The target was a DUF3006 domain-containing protein from Halobacteriales: MTADGSNVADGRYTAVLDRFETTDGGEELAVLLLESGDEVVAERAIPTWRLPENARRQDAVLELALRNGYVVSMTYDPETTERRTEEAQSRFDRLAERPGEESGDGNGKS

The starting binder was an antibody Fv, with VH and VL each numbered sequentially: VH: QVQLKQSGPGLVQPSQSLSITCTVSGFSSTDYYDHWVRQSPGKGLEWLGVIFQKDNKDYNTPFTSRLSINKDNSKSQVFFKMNSLQSNDTAIYYCARLVFTTEEDSWYWGQGTLVTVSA VL: DILLTQSPVILSVSPGERVSFSCRASQSIRMELHWYQQRTNGSPRLLIKYASVLDSGIPSRFSGSGSGTDFTLSINSVESEDIADYYCQQIFRLPLTFGAGTKLELK

Computed backbone of the complex, before any changes:
Amino acid sequence: MTADGSNVADGRYTAVLDRFETTDGGEELAVLLLESGDEVVAERAIPTWRLPENARRQDAVLELALRNGYVVSMTYDPETTERRTEEAQSRFDRLAERPGEESGDGNGKS
Amino acid sequence: QVQLKQSGPGLVQPSQSLSITCTVSGFSSTDYYDHWVRQSPGKGLEWLGVIFQKDNKDYNTPFTSRLSINKDNSKSQVFFKMNSLQSNDTAIYYCARLVFTTEEDSWYWGQGTLVTVSA
Amino acid sequence: DILLTQSPVILSVSPGERVSFSCRASQSIRMELHWYQQRTNGSPRLLIKYASVLDSGIPSRFSGSGSGTDFTLSINSVESEDIADYYCQQIFRLPLTFGAGTKLELK
Repeated sequence: MTADGSNVADGRYTAVLDRFETTDGGEELAVLLLESGDEVVAERAIPTWRLPENARRQDAVLELALRNGYVVSMTYDPETTERRTEEAQSRFDRLAERPGEESGDGNGKS
Repeated sequence: QVQLKQSGPGLVQPSQSLSITCTVSGFSSTDYYDHWVRQSPGKGLEWLGVIFQKDNKDYNTPFTSRLSINKDNSKSQVFFKMNSLQSNDTAIYYCARLVFTTEEDSWYWGQGTLVTVSA
Repeated sequence: DILLTQSPVILSVSPGERVSFSCRASQSIRMELHWYQQRTNGSPRLLIKYASVLDSGIPSRFSGSGSGTDFTLSINSVESEDIADYYCQQIFRLPLTFGAGTKLELK
């Protein structure tokens, strides 16, 4: 069977805020993706008001702890968040600046 | 070792304002939210509001028109002000801090401030 | 607002007995419930987080269980220092709300 959140061991995880969802009752939840190595191994939904305020955005990186399968600690990691954001932007910038795509040299004159 | 110390008890005349200062010590994290709760014989424990890290506030609906929560991070203080008090506002008022740590989130409570609104 | 109903109003027990406190929510709050102890003239003291997680420094005789709408706090062998009022608090949605409390007393 594929792993899901029900089989995740207690311990510490890096997590990424993936999205926000609103329940039928109007409660806003943040969906966190728990990572182990390079893989997402579980997800947890947390009432948004409980998140550190600076972490309330898509792609925020948090360190969290599970006990009895529950998230009992969340700490925003601004350094990793910024690093991951910068790495993604740098990759995009390099693709957007490929020679011949960005310059007027496309007219073929020398 | 986190401690929240509230300013002392108060006797308030009807229609006047209440001000309580909560001073926090033994704390070095910047990740926290400050809540206010009161406890009265008629309504028990009643949540009044919260101030978040970026000074956003959320007040319980019955109090939105007369409650103000503010803070001064340089002094490690949180301020509670409520206007237009009446006799049914007699209660013990608490500040409570939700602290985010790398191990476990936890709540720390002040000692309470008894506020009596004279009849 | 989410209503929390605690029962019973008073529990009278002898030292060493097991006791259980009930809290029922008016809608599902998943696991987002805390339990507090309040001794005479004291402030609320956090006991249990997220329905079942013991707060740091709380004796292991305390435990919590439940999810959704029905929650239980238990003390497996009551000691005299446990004489207090006990409150549940939901942390699922603002405004936060509390139950009316259960008083624990010794016979």

All structures and effects on binding were computed with a model, and none was measured.

The first variant, VH F52→E + VH Q53→H + VL V53→S, was predicted to weaken binding greatly. VH F52 had rested against target E53 and R56, the backbone of VH Q53 had hydrogen-bonded to that same E53, and VL V53 had grazed target R67 and Y70. Afterwards, the model could not place the antibody reliably. Trading an aromatic ring for an acid beside a target glutamate may have been costly, but the three replacements could not be separated. The starting sequence remained the working design.

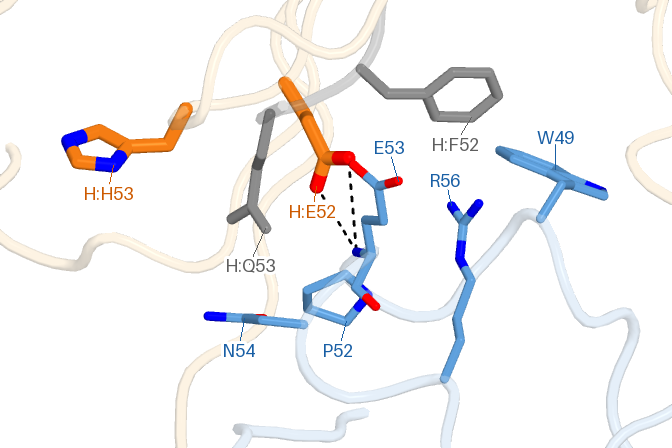
VH F52→E + VH Q53→H near target E53 and R56, with old side chains in gray, new ones in orange and target residues in blue. Throughout, dashed lines are the polar contacts of just the one model drawn; only those that persist from model to model count as bonds in the text.

With VH E104→N, the modelled interface deteriorated. This CDR-H3 glutamate had formed a salt bridge with target R67 and lain against target V72. Asparagine, shorter and neutral, only skimmed those residues and target S73, which suggested that charge, reach or both mattered here. The glutamate stayed.

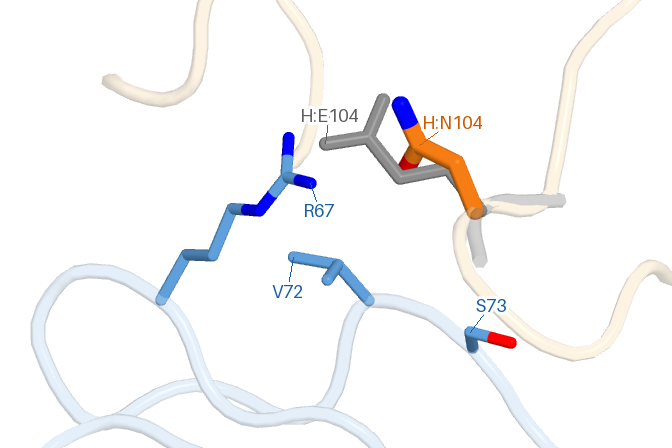
VH E104→N beside target R67, V72 and S73.

Next came VH D31→S + VL I91→K + VL L94→F, and the modelled interface deteriorated sharply. VH D31 had hardly reached target T75, but in CDR-L3, VL I91 had bonded through its backbone to target W49 and leaned on target R50, while VL L94 lay against the same tryptophan. No dependable binding arrangement emerged for the variant, and it was dropped. A lysine near an arginine, or a bulkier ring beside the tryptophan, could have been responsible.

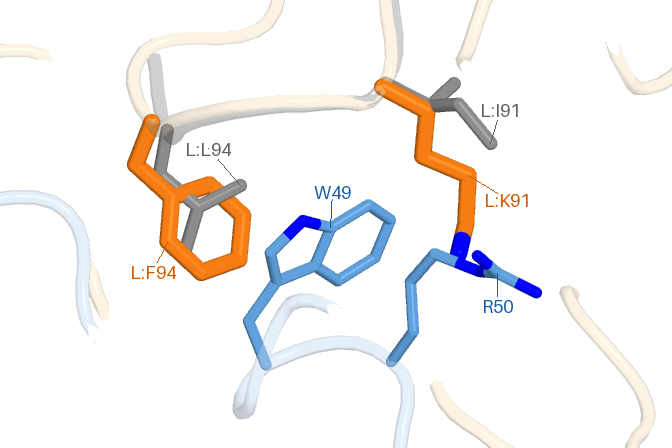
VL I91→K + VL L94→F laid onto the earlier design's pose, with target W49 and R50.

VH K54→L was predicted to strengthen binding. At this CDR-H2 position, leucine preserved the backbone hydrogen bond and packing with target E53, and it packed against target N54 where lysine had made a hydrogen bond. Exposed hydrogen bonds compete with water, so a less flexible, uncharged side chain may have been the better bargain. The leucine entered the working design.

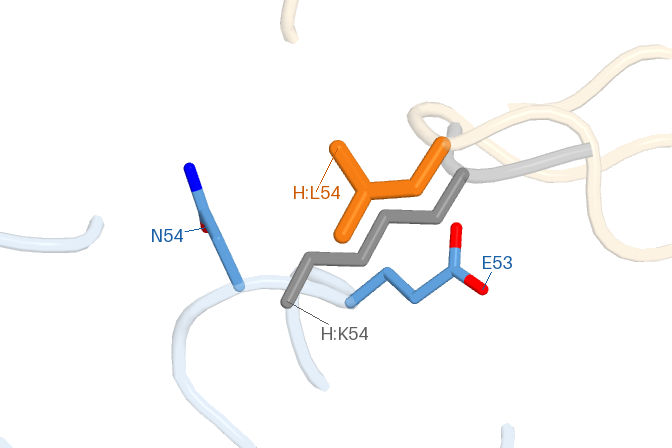
VH K54→L with target E53 and N54.

VH D105→N left the modelled interface about as good as before. Asparagine gave up the backbone-to-backbone hydrogen bond with target V72 but packed against both V72 and its neighbor S73. Elsewhere, VH F100 gained a backbone bond to target M74, while VH T102 lost its bond to target S73 and VL V53 lost its packing on target V72. The loop seemed to have exchanged comparable contacts, and the aspartate was retained.

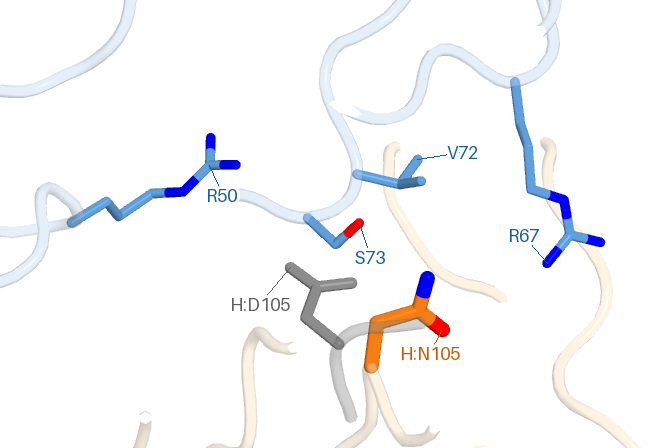
VH D105→N among target R50, R67, V72 and S73.

In CDR-L1, VL R30→K made little difference to predicted binding. Arginine had hydrogen-bonded to the backbone of target A45, whereas lysine merely brushed target L29, A45 and Y70. Packing elsewhere showed both gains and losses. The arginine's bond appeared dispensable, but lysine offered no advantage and was not adopted.

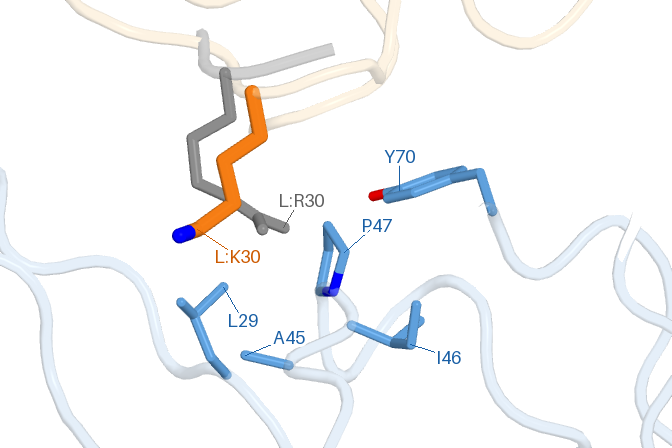
VL R30→K near target L29, A45 and Y70.

The combination VH Y33→V + VL L54→K + VL L96→G was predicted to weaken binding. VH Y33 had hydrogen-bonded to target R56 and to the backbone of target L51 and E53. VL L54 had made a backbone bond to target R67, and VL L96 had sat against target W49. None of the new residues held a lasting contact, and VH L98 also came away from the tryptophan. Valine and glycine were probably too small to fill the vacated space, though no single replacement could be blamed. All were discarded.

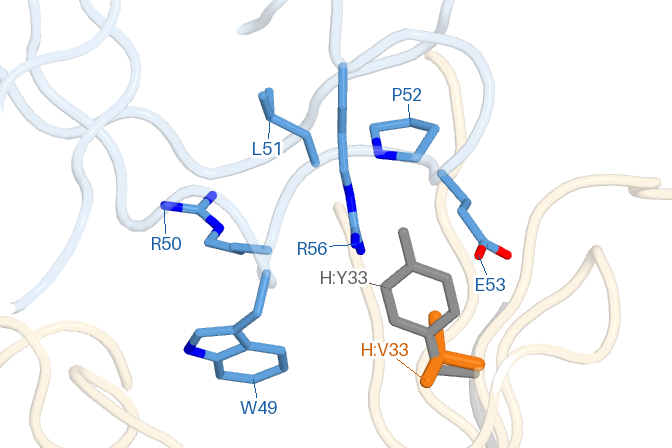
VH Y33→V facing target L51, E53 and R56.

Under VH Y33→H + VH L54→F + VL Y50→K, the modelled interface deteriorated. Histidine failed to reproduce the hydrogen bonds of VH Y33, while phenylalanine kept the contacts of VH L54. VL Y50 had bonded to target R50 and packed against it and target V72; lysine reached the backbone of target V71 but put a positive charge close to that arginine. Lost bonds and repulsion plausibly outweighed new hydrogen bonds from CDR-H3 and CDR-L3. The working design was unchanged.

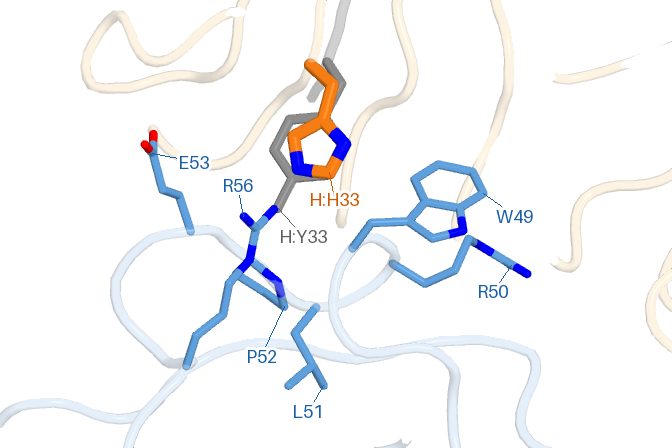
VH Y33→H with target L51, P52, E53 and R56.

VH L54→V + VH D105→E + VL D55→N was predicted to weaken binding. Valine held on to target E53 but no longer packed against target N54, and neighboring VH Q53 lost a bond to the target's E53 backbone. VH E105 kept the backbone bond to target V72 and added a salt bridge with target R50, while VL position 55 had no consistent contact either way. The losses in CDR-H2 may have mattered more than the new salt bridge. The variant was set aside.

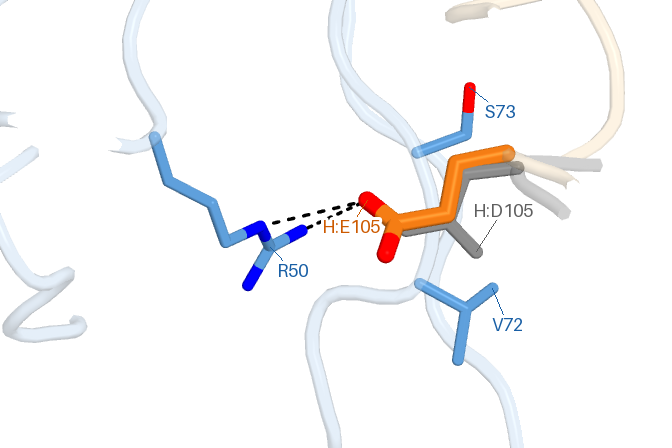
VH D105→E beside target R50, V72 and S73.

With VH E104→Y, the modelled interface deteriorated. In the model of this working design, the glutamate showed no salt bridge and only lightly touched target V72 and S73, as did the tyrosine. Farther off, VH Q53 lost a bond to target E53 and VL I91 gained packing on target R50. The local contacts did not explain the result, but glutamate had now outperformed both a small and a large neutral residue, and it stayed.

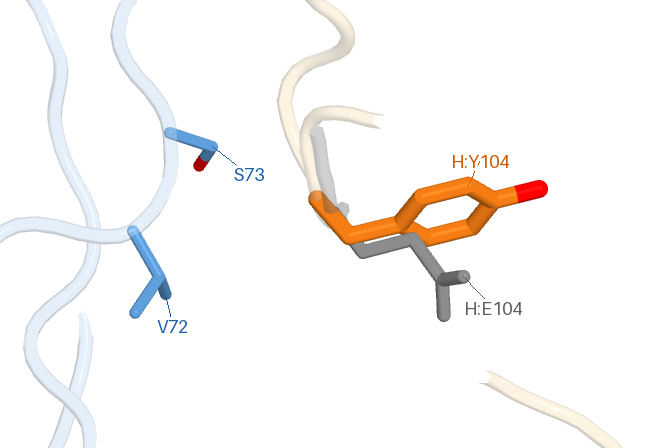
VH E104→Y next to target V72 and S73.

Predicted binding held roughly level with VL E32→D. The shorter acid kept the salt bridge to target R50 and exchanged packing on target P47 for a hydrogen bond to target Y70. Around it, CDR-L3 gained contacts, but VL Y50 lost its bond to target R50 and VL R30 came close to that like charge. Either acid seemed able to serve here, and the working design kept glutamate.

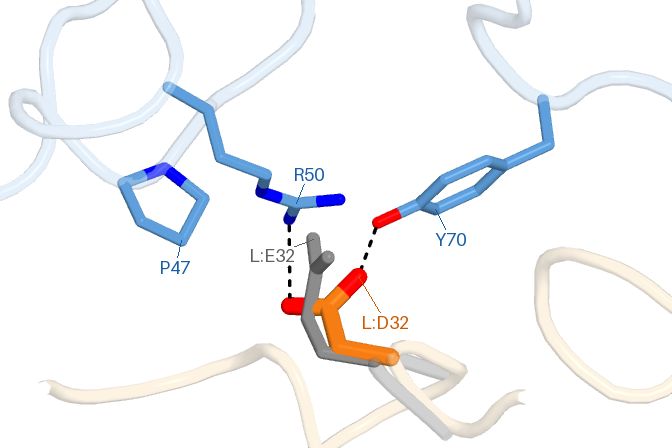
VL E32→D with target P47, R50 and Y70.

With VL R30→I, the modelled interface improved. The hydrogen bond to target A45 disappeared, and isoleucine settled against target Y70. VL E32 gained packing on target R50 and Y70, and VH W107 on target W49, although some packing on target V72 was lost. Since lysine had changed little, a branched hydrophobic side chain probably suited the target's tyrosine ring better than a long, positive one. The isoleucine was carried forward.

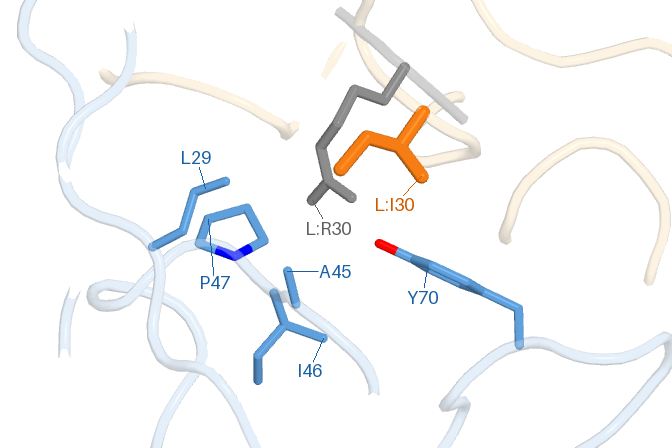
VL R30→I near target A45, P47 and Y70.

VL I91→V had no appreciable effect on predicted binding. Both residues hydrogen-bonded to target W49 through the backbone, a contact that trimming one carbon from the side chain would not be expected to disturb. Isoleucine remained in place.

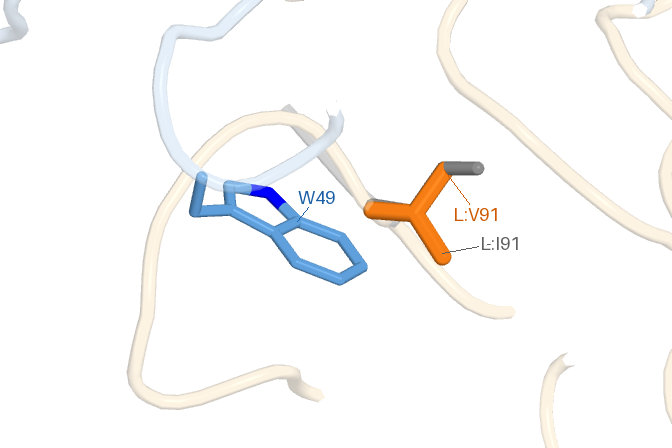
VL I91→V beside target W49.

VL E32→L was predicted to weaken binding. Glutamate had packed against target P47, R50 and Y70, with a salt bridge to the arginine and a hydrogen bond to the tyrosine. Leucine retained only the proline contact, and VH Y33 and VH W107 lost their packing on target W49. Given that aspartate had been tolerated, the carboxylate looked like the important feature. Leucine was rejected.

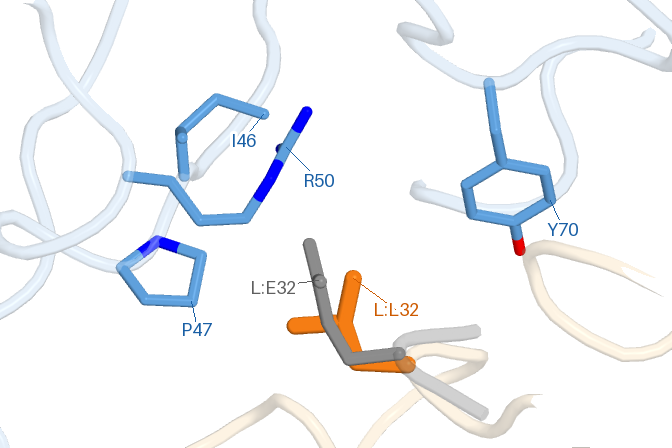
VL E32→L among target P47, R50 and Y70.

After VH T102→R, the modelled interface was essentially no better or worse. The hydrogen bonds to target R12 and S73 came from the binder's backbone and survived, which probably explained the tolerance even though the new positive charge lay near target R12. Threonine was kept.

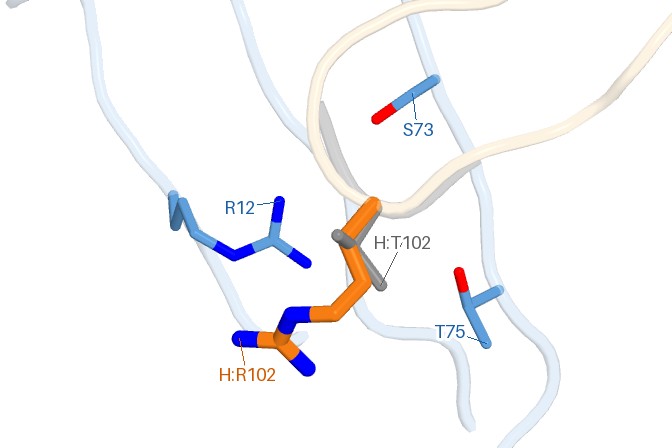
VH T102→R with target R12, S73 and T75.

The variant VH L54→S + VH T101→G + VL Y50→W was predicted to strengthen binding. Serine kept the backbone bond to target E53 and replaced leucine's packing with a side-chain hydrogen bond to it. Where VH T101 had only skirted the target, glycine made a backbone bond to target S73, perhaps helped by its flexibility. Tryptophan lost the tyrosine's hydrogen bond to target R50 but still covered target R50, Y70 and V72, now with a broader ring. VH F100 also gained packing on target L51 and P52. The credit belonged to the set, and all three joined the working design.

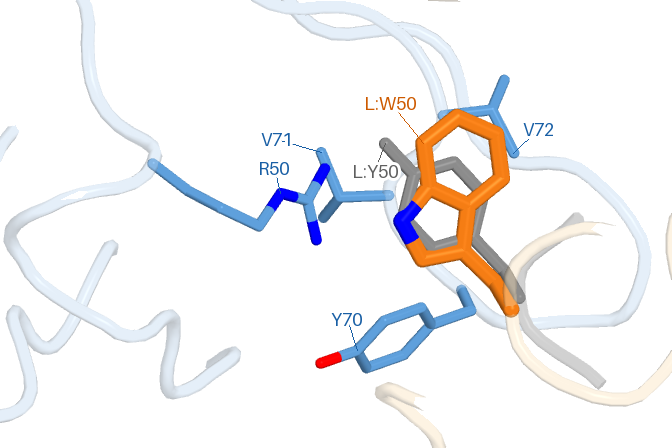
VL Y50→W against target R50, Y70 and V72.

On this new background, VH T102→R was tried again and left predicted binding about the same. The backbone bonds to target R12 and S73 persisted, this time without the close approach of like charges. The side chain again seemed to matter little, and threonine stayed.

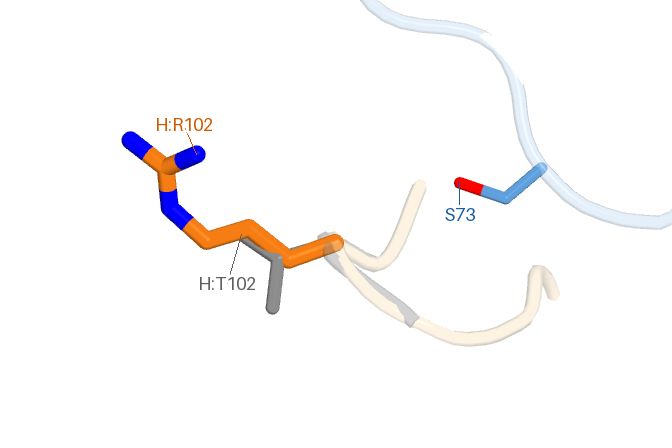
VH T102→R next to target S73.

With VL V53→E, the modelled interface deteriorated. Glutamate preserved valine's packing on target R67 and added a salt bridge to it, along with a hydrogen bond to target N68. However, VL S52 lost its backbone bond to target N68, VL I30 came off target Y70, and VH Y33 came off target W49. Accommodating the new polar contacts may have cost more elsewhere than they returned, and valine was retained.

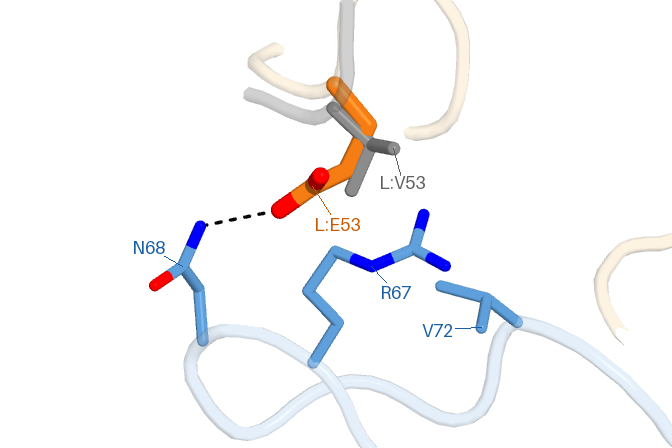
VL V53→E near target R67, N68 and V72.

The best design overall carried VH K54→S + VH T101→G + VL R30→I + VL Y50→W. Its interface was modelled with confidence, and it was predicted to bind far better than the starting antibody: VH: QVQLKQSGPGLVQPSQSLSITCTVSGFSSTDYYDHWVRQSPGKGLEWLGVIFQSDNKDYNTPFTSRLSINKDNSKSQVFFKMNSLQSNDTAIYYCARLVFGTEEDSWYWGQGTLVTVSA VL: DILLTQSPVILSVSPGERVSFSCRASQSIIMELHWYQQRTNGSPRLLIKWASVLDSGIPSRFSGSGSGTDFTLSINSVESEDIADYYCQQIFRLPLTFGAGTKLELK

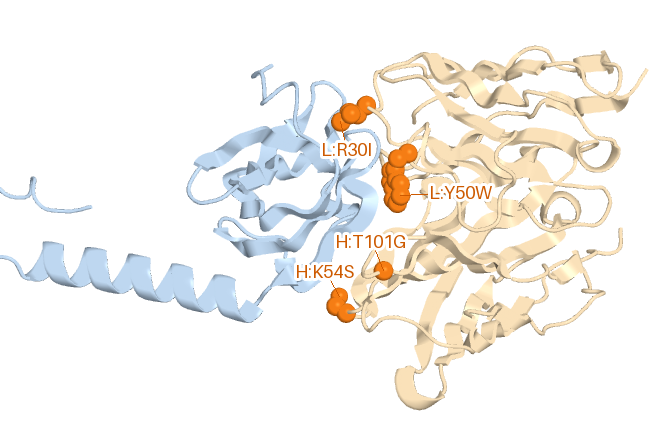
The whole final complex, with the target in pale blue, the binder in pale orange and the side chains that differ from the start as orange spheres.

So what did this target want from a binder? The predictions favored a close hold on the target stretch from W49 to R56. Target W49 was surrounded by aromatic and aliphatic side chains from VH Y33, H35, L98 and W107 and from VL L94 and L96. Target R50 was best met by an acid at VL 32, either glutamate or aspartate, with aromatic rings at VL 50 and VH 100. Around target E53, the favored design had a hydrogen-bonding tyrosine at VH 33, a phenylalanine at VH 52 and an uncharged residue at VH 54, where leucine helped on its own and serine as part of a set.

Along the target stretch from R67 to S73, the predictions favored a hydrophobic side chain at VL 30 against target Y70, glutamate at VH 104 and valine at VL 53 near target R67, and backbone hydrogen bonds from VH 101, 102 and 105. VL Q27, F92 and R93 also engaged target E27, but they were never varied.

The changes to avoid, on these predictions, were removing the acid at VL 32 or VH 104 and adding one at VL 53. Less certainly, because they appeared only in combinations, the model also disfavored shrinking VH Y33 or VL L96, putting an acid at VH 52, and placing lysine near target R50. A new salt bridge was no guarantee of better predicted binding when existing contacts were lost along the way.